# A minibinder against a YCII-related protein

## The starting interface

The target is a YCII-related protein, or possibly one domain of it: MSRGEVRTVGIPDRNVSARGLVRAPWLNVGMQTFAITYVYSEDTAALDEHRPAHRAYLSALAASGSLLASGPVRQEDMTGALIIVQAPHAGAAIALLEGDPFWQQGLVLDRAVVEWNIVIGAWAETE

The starting binder has 63 residues: MFFTKEELREIAREVFEEEGIKIDERLVEELAEKYSRVRANPDNRRGLRRLMRREIRRWAAEQ

Structure prediction before any mutation:
């Protein structure tokens, strides 16, 4: 039995959303996708102290469907994050993240927001 | 606590002087506003100076 030849028939894939992989549902609504970058504080002790609550906050956003992806990034000798959200406009995207304990504790040194039009890749709505 | 706006202006002016670039007070105010949400401590001061240095150098190259 070839793994690449089995079609998903009639039953939604609960753990790996077949609809999410074939079609990105967040791209079918009149919402926009935003890429937000953070540059973090160099106060690693403060970051470590607040990281569990920070991750809980972002996980709740992911569970509600507003956050599509989040992860640490490395750039030169500064640490940060790339965070992908869906919102009606940039101001709403920013507002989604202002409840984040890292933001509230002043541990985000710099923030950039861009609207990201996904035209190629698994997240794009192609075909 | 967070840096005050005047503290952020001072940091920006210091960076202009360190780079040997004539202080532009409009950019000083923009940088102070941009970083107004940063917690005041020595590690963040160091990070802010690094970020401001990059921005000031980019601005100067565009003049």
């Amino acid at each position: 039995m070839s793994r690449g030849e089995v079609r998903t028939v009639g039953i939604p894939d609960r753990n790996v959303s077949a609809r999410g992989l074939v079609r990105a549902p967040w791209l079918n609504v009149g919402m926009q996708t935003f890429a937000i970058t953070y540059v973090y504080s160099e106060d690693t002790a403060a970051l470590d102290e607040h990281r569990p609550a920070h991750r809980a906050y972002l996980s709740a956003l992911a569970a509600s469907g507003s956050l599509l992806a989040s992860g640490p990034v490395r750039q030169e000798d500064m640490t940060g994050a790339l965070i992908i959200v869906q919102a009606p406009h940039a101001g709403a995207a920013i507002a989604l993240l202002e409840g984040d304990p890292f933001w509230q504790q002043g541990l985000v040194l710099d923030r950039a927001v861009v609207e990201w039009n996904i035209v190629i890749g698994a997240w794009a709505e192609t075909e | 606590m967070f840096f005050t706006k005047e503290e952020l202006r001072e940091i920006a002016r210091e960076v202009f002087e360190e780079e040997g670039i004539k202080i532009d007070e409009r950019l000083v105010e923009e940088l102070a506003e941009k970083y107004s949400r940063v917690r005041a401590n020595p590690d963040n001061r160091r990070g802010l100076r690094r970020l401001m240095r990059r921005e000031i150098r980019r601005w100067a190259a565009e003049q």

Every structure and binding effect described here is computed, and none has been measured.

The binder meets the target with helix 2, helix 3 and the loop between them. Its Tyr35, Val38, Asn44 and Leu51 gather around the target's strand residue Leu109, while its Arg50 and Leu51 lie against Met78. In the loop, Arg37 rests on the target's Trp103, and Arg39 hydrogen-bonds to Gln105 and Gly106. The binder's Lys34, Arg46 and Arg54 form salt bridges with the target's Asp110, Glu42 and Glu76, respectively. Both chains have an Asp43, and these like charges sit close together.

## Helix 3 and the loop leading into it

Trial 1 combines L51K and R54Q, and predicted affinity falls sharply. Leu51 originally covers the target's Met78 and Leu109, and Arg54 pairs with Glu76. The variant cannot be placed reliably, perhaps because it puts a charge on a hydrophobic patch while giving up a salt bridge.

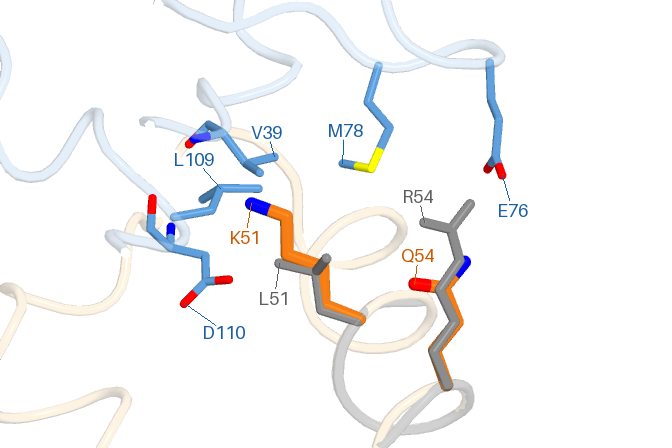
L51K and R54Q overlaid on the earlier pose near the target's Glu76, Met78 and Leu109, with old side chains gray, new ones orange and target residues blue. Here and below, any dashes link polar atoms that lie close in one sampled model; only those that persist from model to model count as bonds in the text.

In trial 2, N41M with D43N comes out far behind the starting design in the prediction. Neutralizing the binder's Asp43 should ease repulsion from the target's Asp43, but methionine cannot replace Asn41's hydrogen bond to that same residue. No convincing pose emerges to show which effect matters.

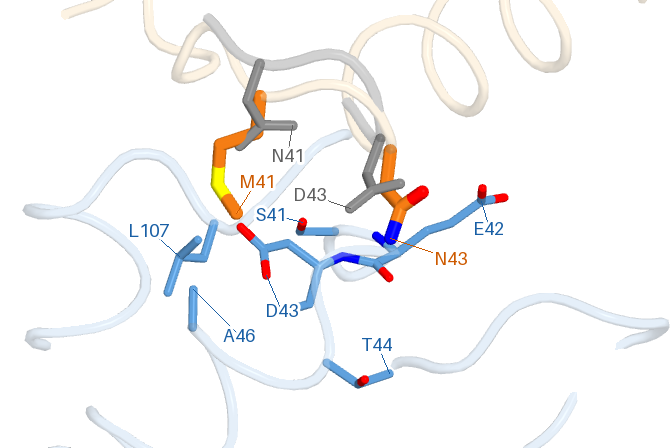
D43N and N41M overlaid on the earlier pose near the target's Ser41, Glu42 and Asp43.

Trial 3, R39K alone, is predicted to weaken binding. Lysine keeps the packing and backbone hydrogen bond with the target's Gly106 but loses arginine's hydrogen bonds and packing with Gln105. The binder's Glu55 also comes near the target's like-charged Asp110. Either difference could cost something in this setting.

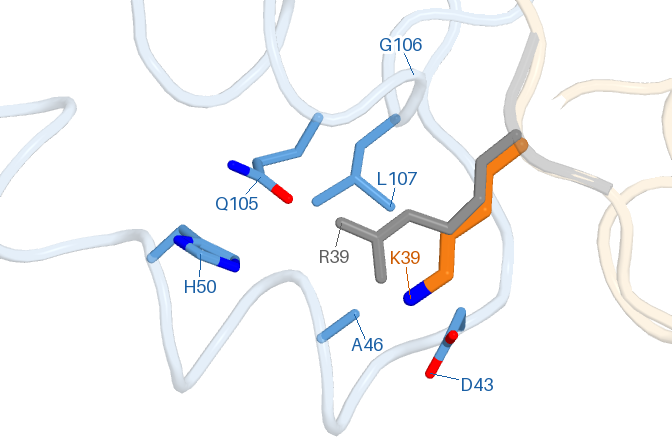
R39K beside the target's Gln105, Gly106 and Leu107.

With N44S and G47A, trial 4 is much less likely to bind, by the model, and has no dependable pose. Asn44 normally hydrogen-bonds to the target's Ser41 and leans on Leu109, while Gly47 grazes Glu42, Met78 and Leu109. Serine may be too short, or alanine's methyl may crowd a close approach.

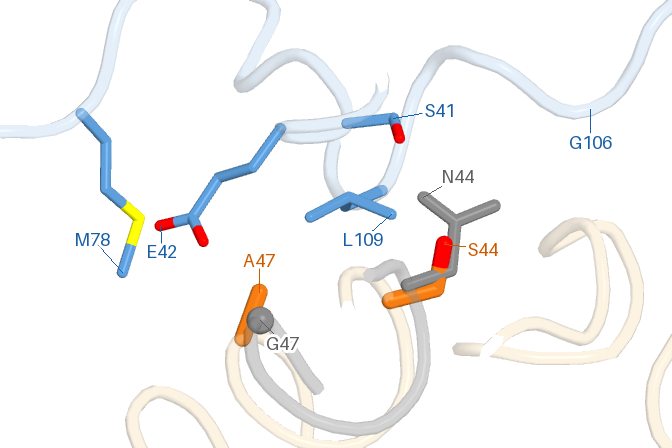
N44S and G47A near the target's Ser41, Glu42, Met78 and Leu109.

## Around the target's Trp103, Gln105 and Glu42

Trial 5 pairs R37K with R54Y and is computed to be strongly unfavorable. Lysine lacks the flat guanidinium group of the arginine that lies by the target's Trp103, and tyrosine cannot form a salt bridge with Glu76. Without a trustworthy pose, both remain possible causes.

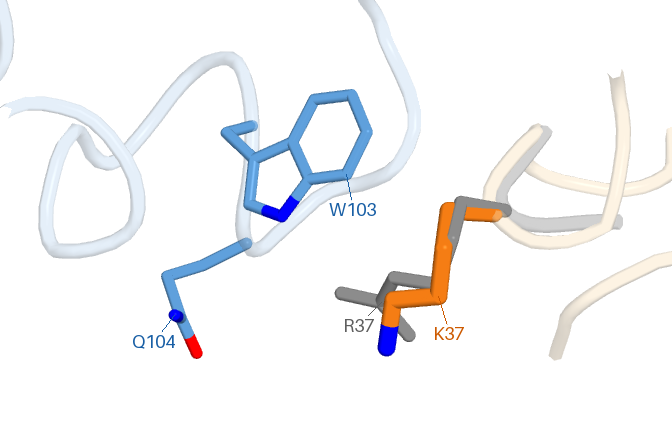
R37K beside the target's Trp103 and Gln104.

Predicted affinity falls steeply in trial 6, with R39Y and R50K. Arg39 originally engages the target's Gln105 and Gly106, and Arg50 lies on Met78. A rigid ring may fit the loop poorly, or lysine may cover Met78 less well, but the complex is too uncertain to tell.

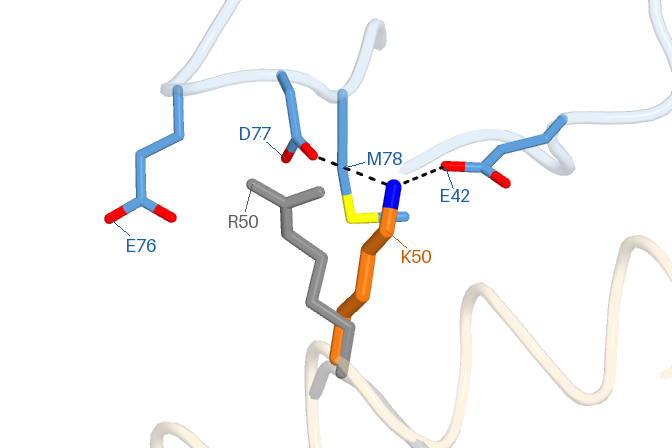
R50K near the target's Glu42, Glu76, Asp77 and Met78.

F2H and R39K, in trial 7, come out behind in the prediction. Phe2 only brushes the target's Gln104 to Gly106, and histidine makes no lasting contact. Lys39 bonds to Gln105's backbone but lets go of Gly106. The binder's Arg37 gains a hydrogen bond to Val108's backbone, and its Leu51 reaches Val39 and Asp110. These gains apparently do not offset the losses, which include Tyr35 on the target's Leu109, Asn41 with Asp43 and Arg54 with Glu76.

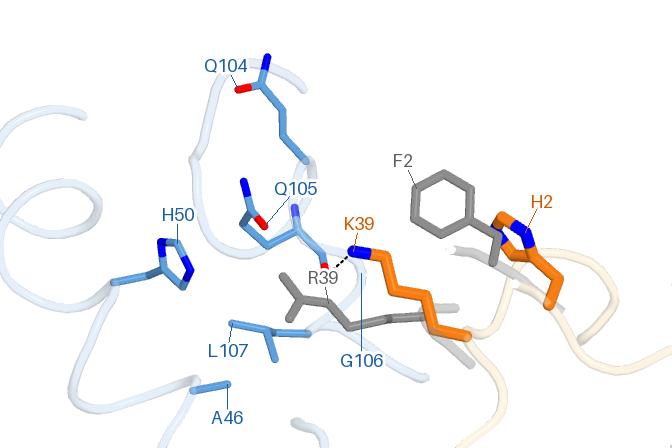
R39K and F2H near the target's Gln104, Gln105 and Gly106.

Trial 8 introduces R46K and G47Y, which are predicted to weaken binding greatly. Lysine could in principle keep Arg46's salt bridge with the target's Glu42, whereas tyrosine adds a large ring where glycine skims Met78 and Leu109. Crowding is plausible, though no reliable pose confirms it.

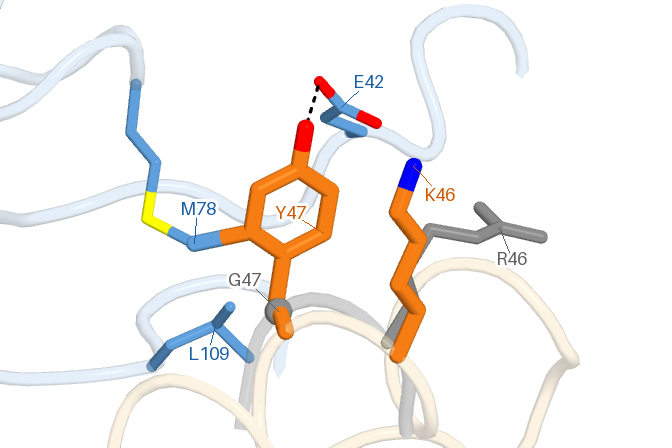
G47Y and R46K near the target's Glu42, Met78 and Leu109.

Trial 9, R37N alone, is computed to be favorable and becomes the best design so far. Asparagine still packs on the target's Trp103 and adds a hydrogen bond to its backbone, suggesting that a short amide suits this spot. The binder's Phe2 settles onto Gly106. The gain comes even though Arg39 stops packing on Gln105 and Glu55 approaches the target's Asp110.

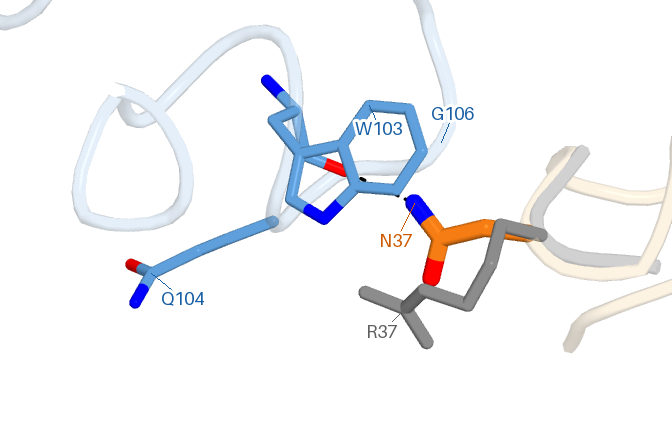
R37N beside the target's Trp103, Gln104 and Gly106.

## Around the target's Leu109 and Asp110

Trial 10 adds Y35I to the Asn37 design, and predicted affinity falls a long way. Tyrosine lies across the target's Leu109 and Asp110, but isoleucine only grazes Leu109. The binder's Leu48 now packs on Leu109, while Phe2 and Asn37 lose their packing on Gly106 and Trp103. Isoleucine branches close to the backbone, which may suit this helical position poorly.

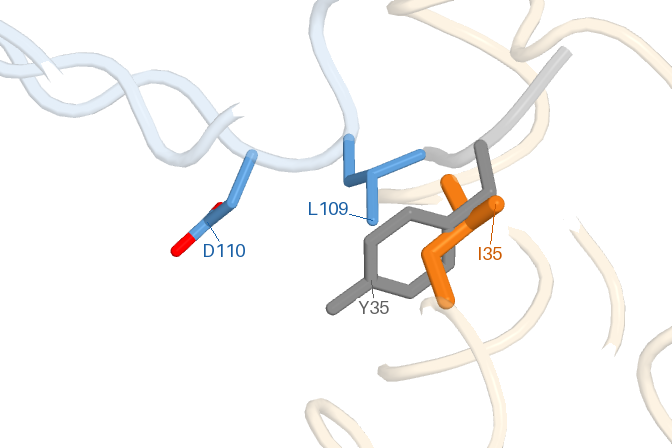
Y35I beside the target's Leu109 and Asp110.

K34R and D43F put trial 11 far behind the best design so far in the prediction. The salt bridge from position 34 to the target's Asp110 dwindles to a faint touch. Phe43 still packs on the target's Glu42 and Asp43 and removes the repulsion, but an aromatic ring may be a poor neighbor for carboxylates. The two effects cannot be separated here.

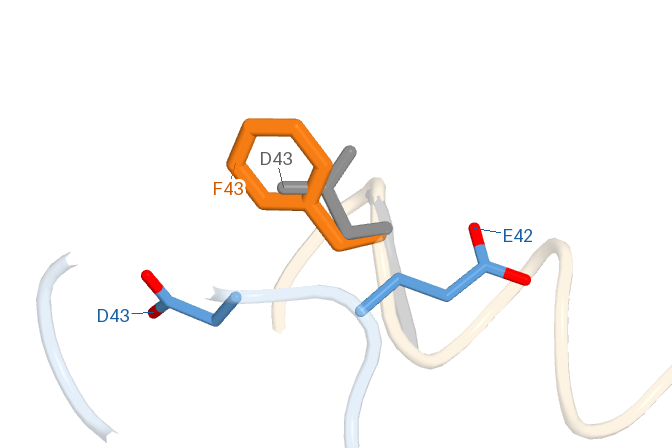
D43F beside the target's Glu42 and Asp43, with the old binder overlaid on the new pose.

L48K alone makes trial 12 far less likely to bind, by the model, and leaves its placement uncertain. Leu48 has only a glancing contact with the target's Leu109, too little to explain this. Lysine may disturb the binder's own packing or bring charge too near the hydrophobic patch.

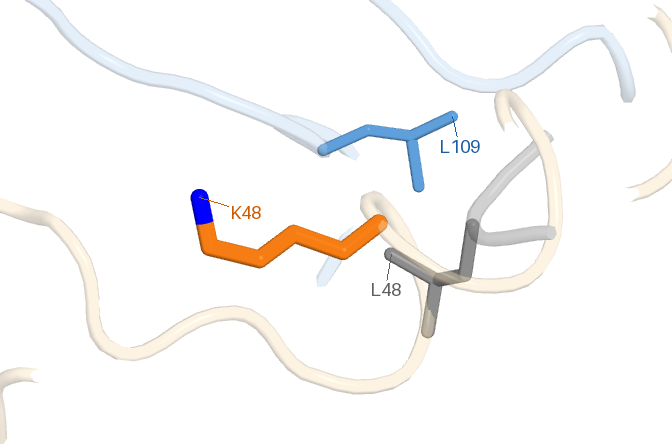
L48K near the target's Leu109.

In trial 13, V38L with R46K is computed to be highly unfavorable, with no credible pose. Val38 sits on the target's Leu109, where leucine may be too long. Arg46, the partner of the target's Glu42, becomes lysine as in trial 8, so that mutation could contribute to both outcomes.

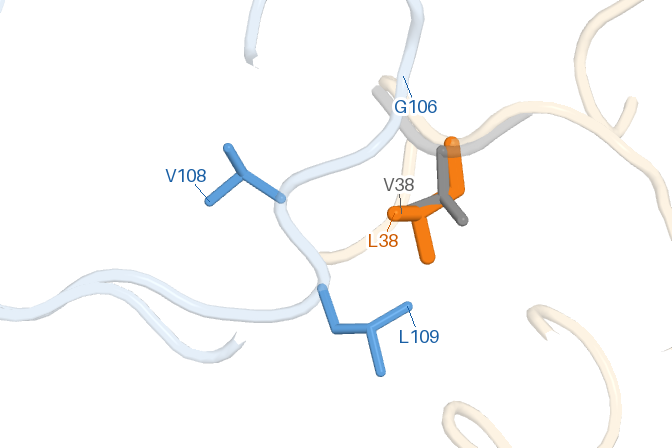
V38L near the target's Gly106, Val108 and Leu109.

## The loop and its flanking helices

Trial 14 applies N37R and V38P, and predicted affinity falls markedly. Restoring arginine presumably forfeits the hydrogen bond to the backbone of the target's Trp103, and proline constrains the loop where valine meets Leu109. The starting design has a pose with Arg37 and this variant has no clear one, which casts suspicion on proline.

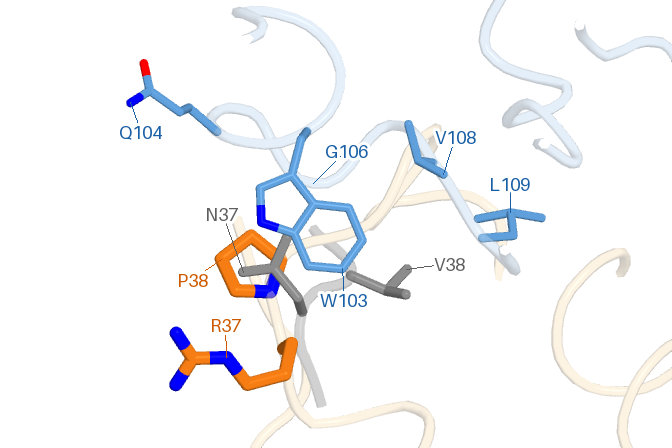
N37R and V38P overlaid on the earlier pose near the target's Trp103, Gly106 and Leu109.

N37S and R50K, in trial 15, are predicted to weaken binding severely. Serine keeps the packing on the target's Trp103 but loses the hydrogen bond. Lys50 retains the salt bridges to Glu42 and Asp77 that Arg50 makes in the best design so far, yet no longer packs on Met78. The binder's Arg39 regains its packing on Gln105. Preserving charge pairs appears not to be enough.

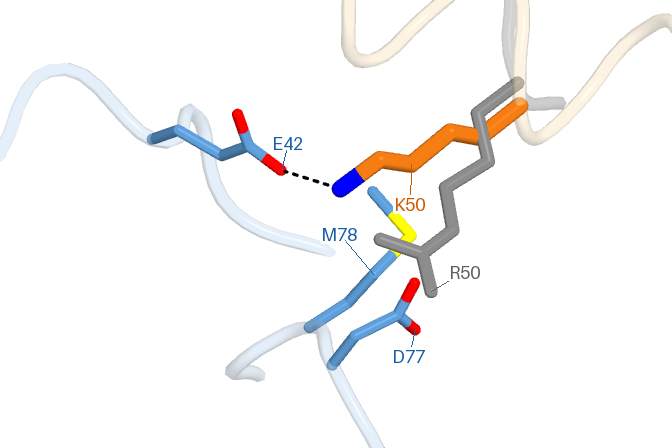
R50K near the target's Glu42, Asp77 and Met78.

Trial 16 combines Y35L and R39K, comes out ahead in the prediction and becomes the best design so far. Leu35 keeps tyrosine's packing on the target's Asp110, which isoleucine lost, but leaves Leu109. Lys39 holds Gly106 and gives up the bonds to Gln105. The binder's Lys34 gains a hydrogen bond to Arg111's backbone, and its Leu51 reaches Val39. Asn41 loses its bond to the target's Asp43, and Glu55 is no longer close to Asp110. Since R39K was unfavorable alone, its effect may depend on having Leu35 or Asn37, or Y35L may simply outweigh it.

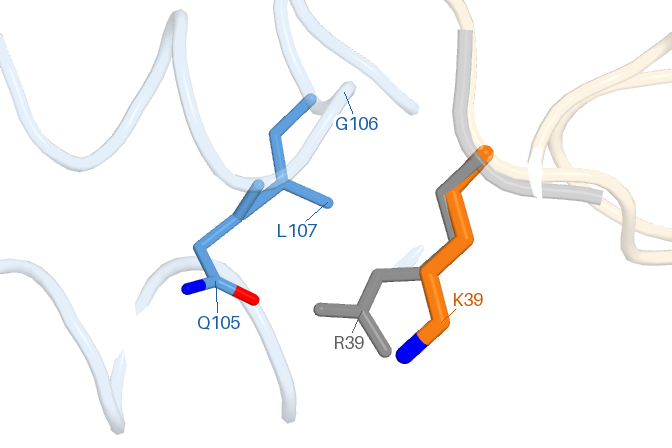
R39K beside the target's Gln105, Gly106 and Leu107.

Trial 17 adds K34R and E55M to that design; predicted affinity rises, and both are kept. Arg34 maintains the salt bridge with the target's Asp110 but drops the bond to Arg111. Glu55 had no persistent contact, Met55 lightly touches Asp110, and the binder's Arg54 now packs on Glu76. Removing an acid that can stray toward Asp110 may help, though neither mutation is tested alone.

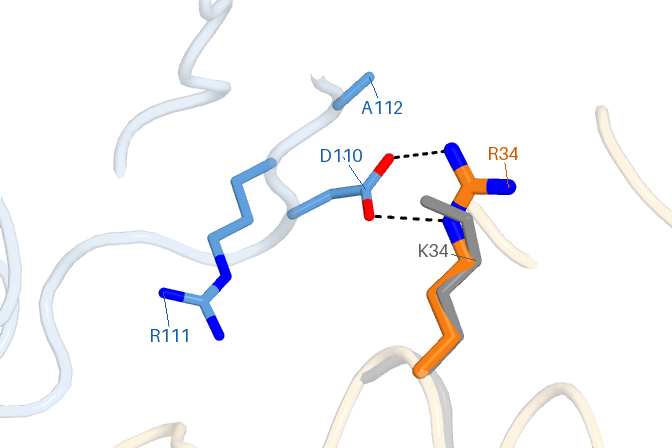
K34R beside the target's Asp110, Arg111 and Ala112.

## What this target wants

The best design overall carries K34R, Y35L, R37N, R39K and E55M. It is predicted to bind much more strongly than the starting design, with a confidently modelled interface.

Its sequence is: MFFTKEELREIAREVFEEEGIKIDERLVEELAERLSNVKANPDNRRGLRRLMRRMIRRWAAEQ

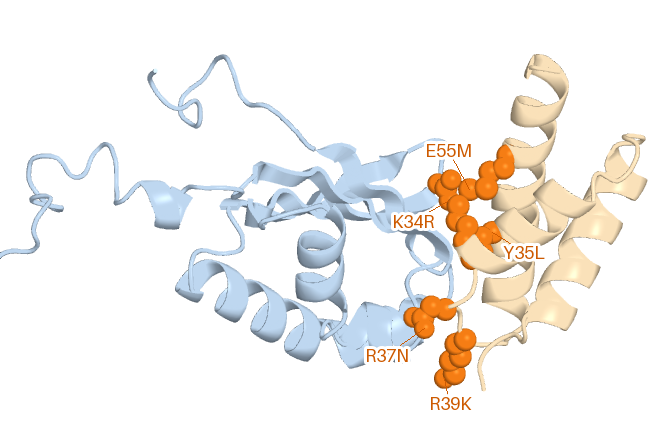
The final complex, with the target pale blue, the binder pale orange and the side chains that differ from the start as orange spheres.

The predictions favor close cover of the target's Leu109, Met78 and Val39. The binder supplies this with hydrophobic Val38 and Leu51, helped by Arg50 on Met78 and by Asn44, which also hydrogen-bonds to Ser41. At position 37 they favor asparagine, which packs on the target's Trp103 and bonds to its backbone. The binder's Phe2 and Lys39 hold the target's Gly106, with arginine also workable at 39.

Along the acidic rim, the favored design has positive side chains at 34 and 54 for the target's Asp110 and Glu76, leucine at 35 against Asp110, and an uncharged residue at 55. The two Asp43 residues remain close, since neither variant removing that repulsion improves the prediction.

The clearest things to avoid are isoleucine at 35 and lysine at 48, each strongly unfavorable alone in the model. Paired mutations also argue, less directly, against charge at 51, added bulk at 47, leucine or proline at 38, and lysine in place of Arg46 or Arg50.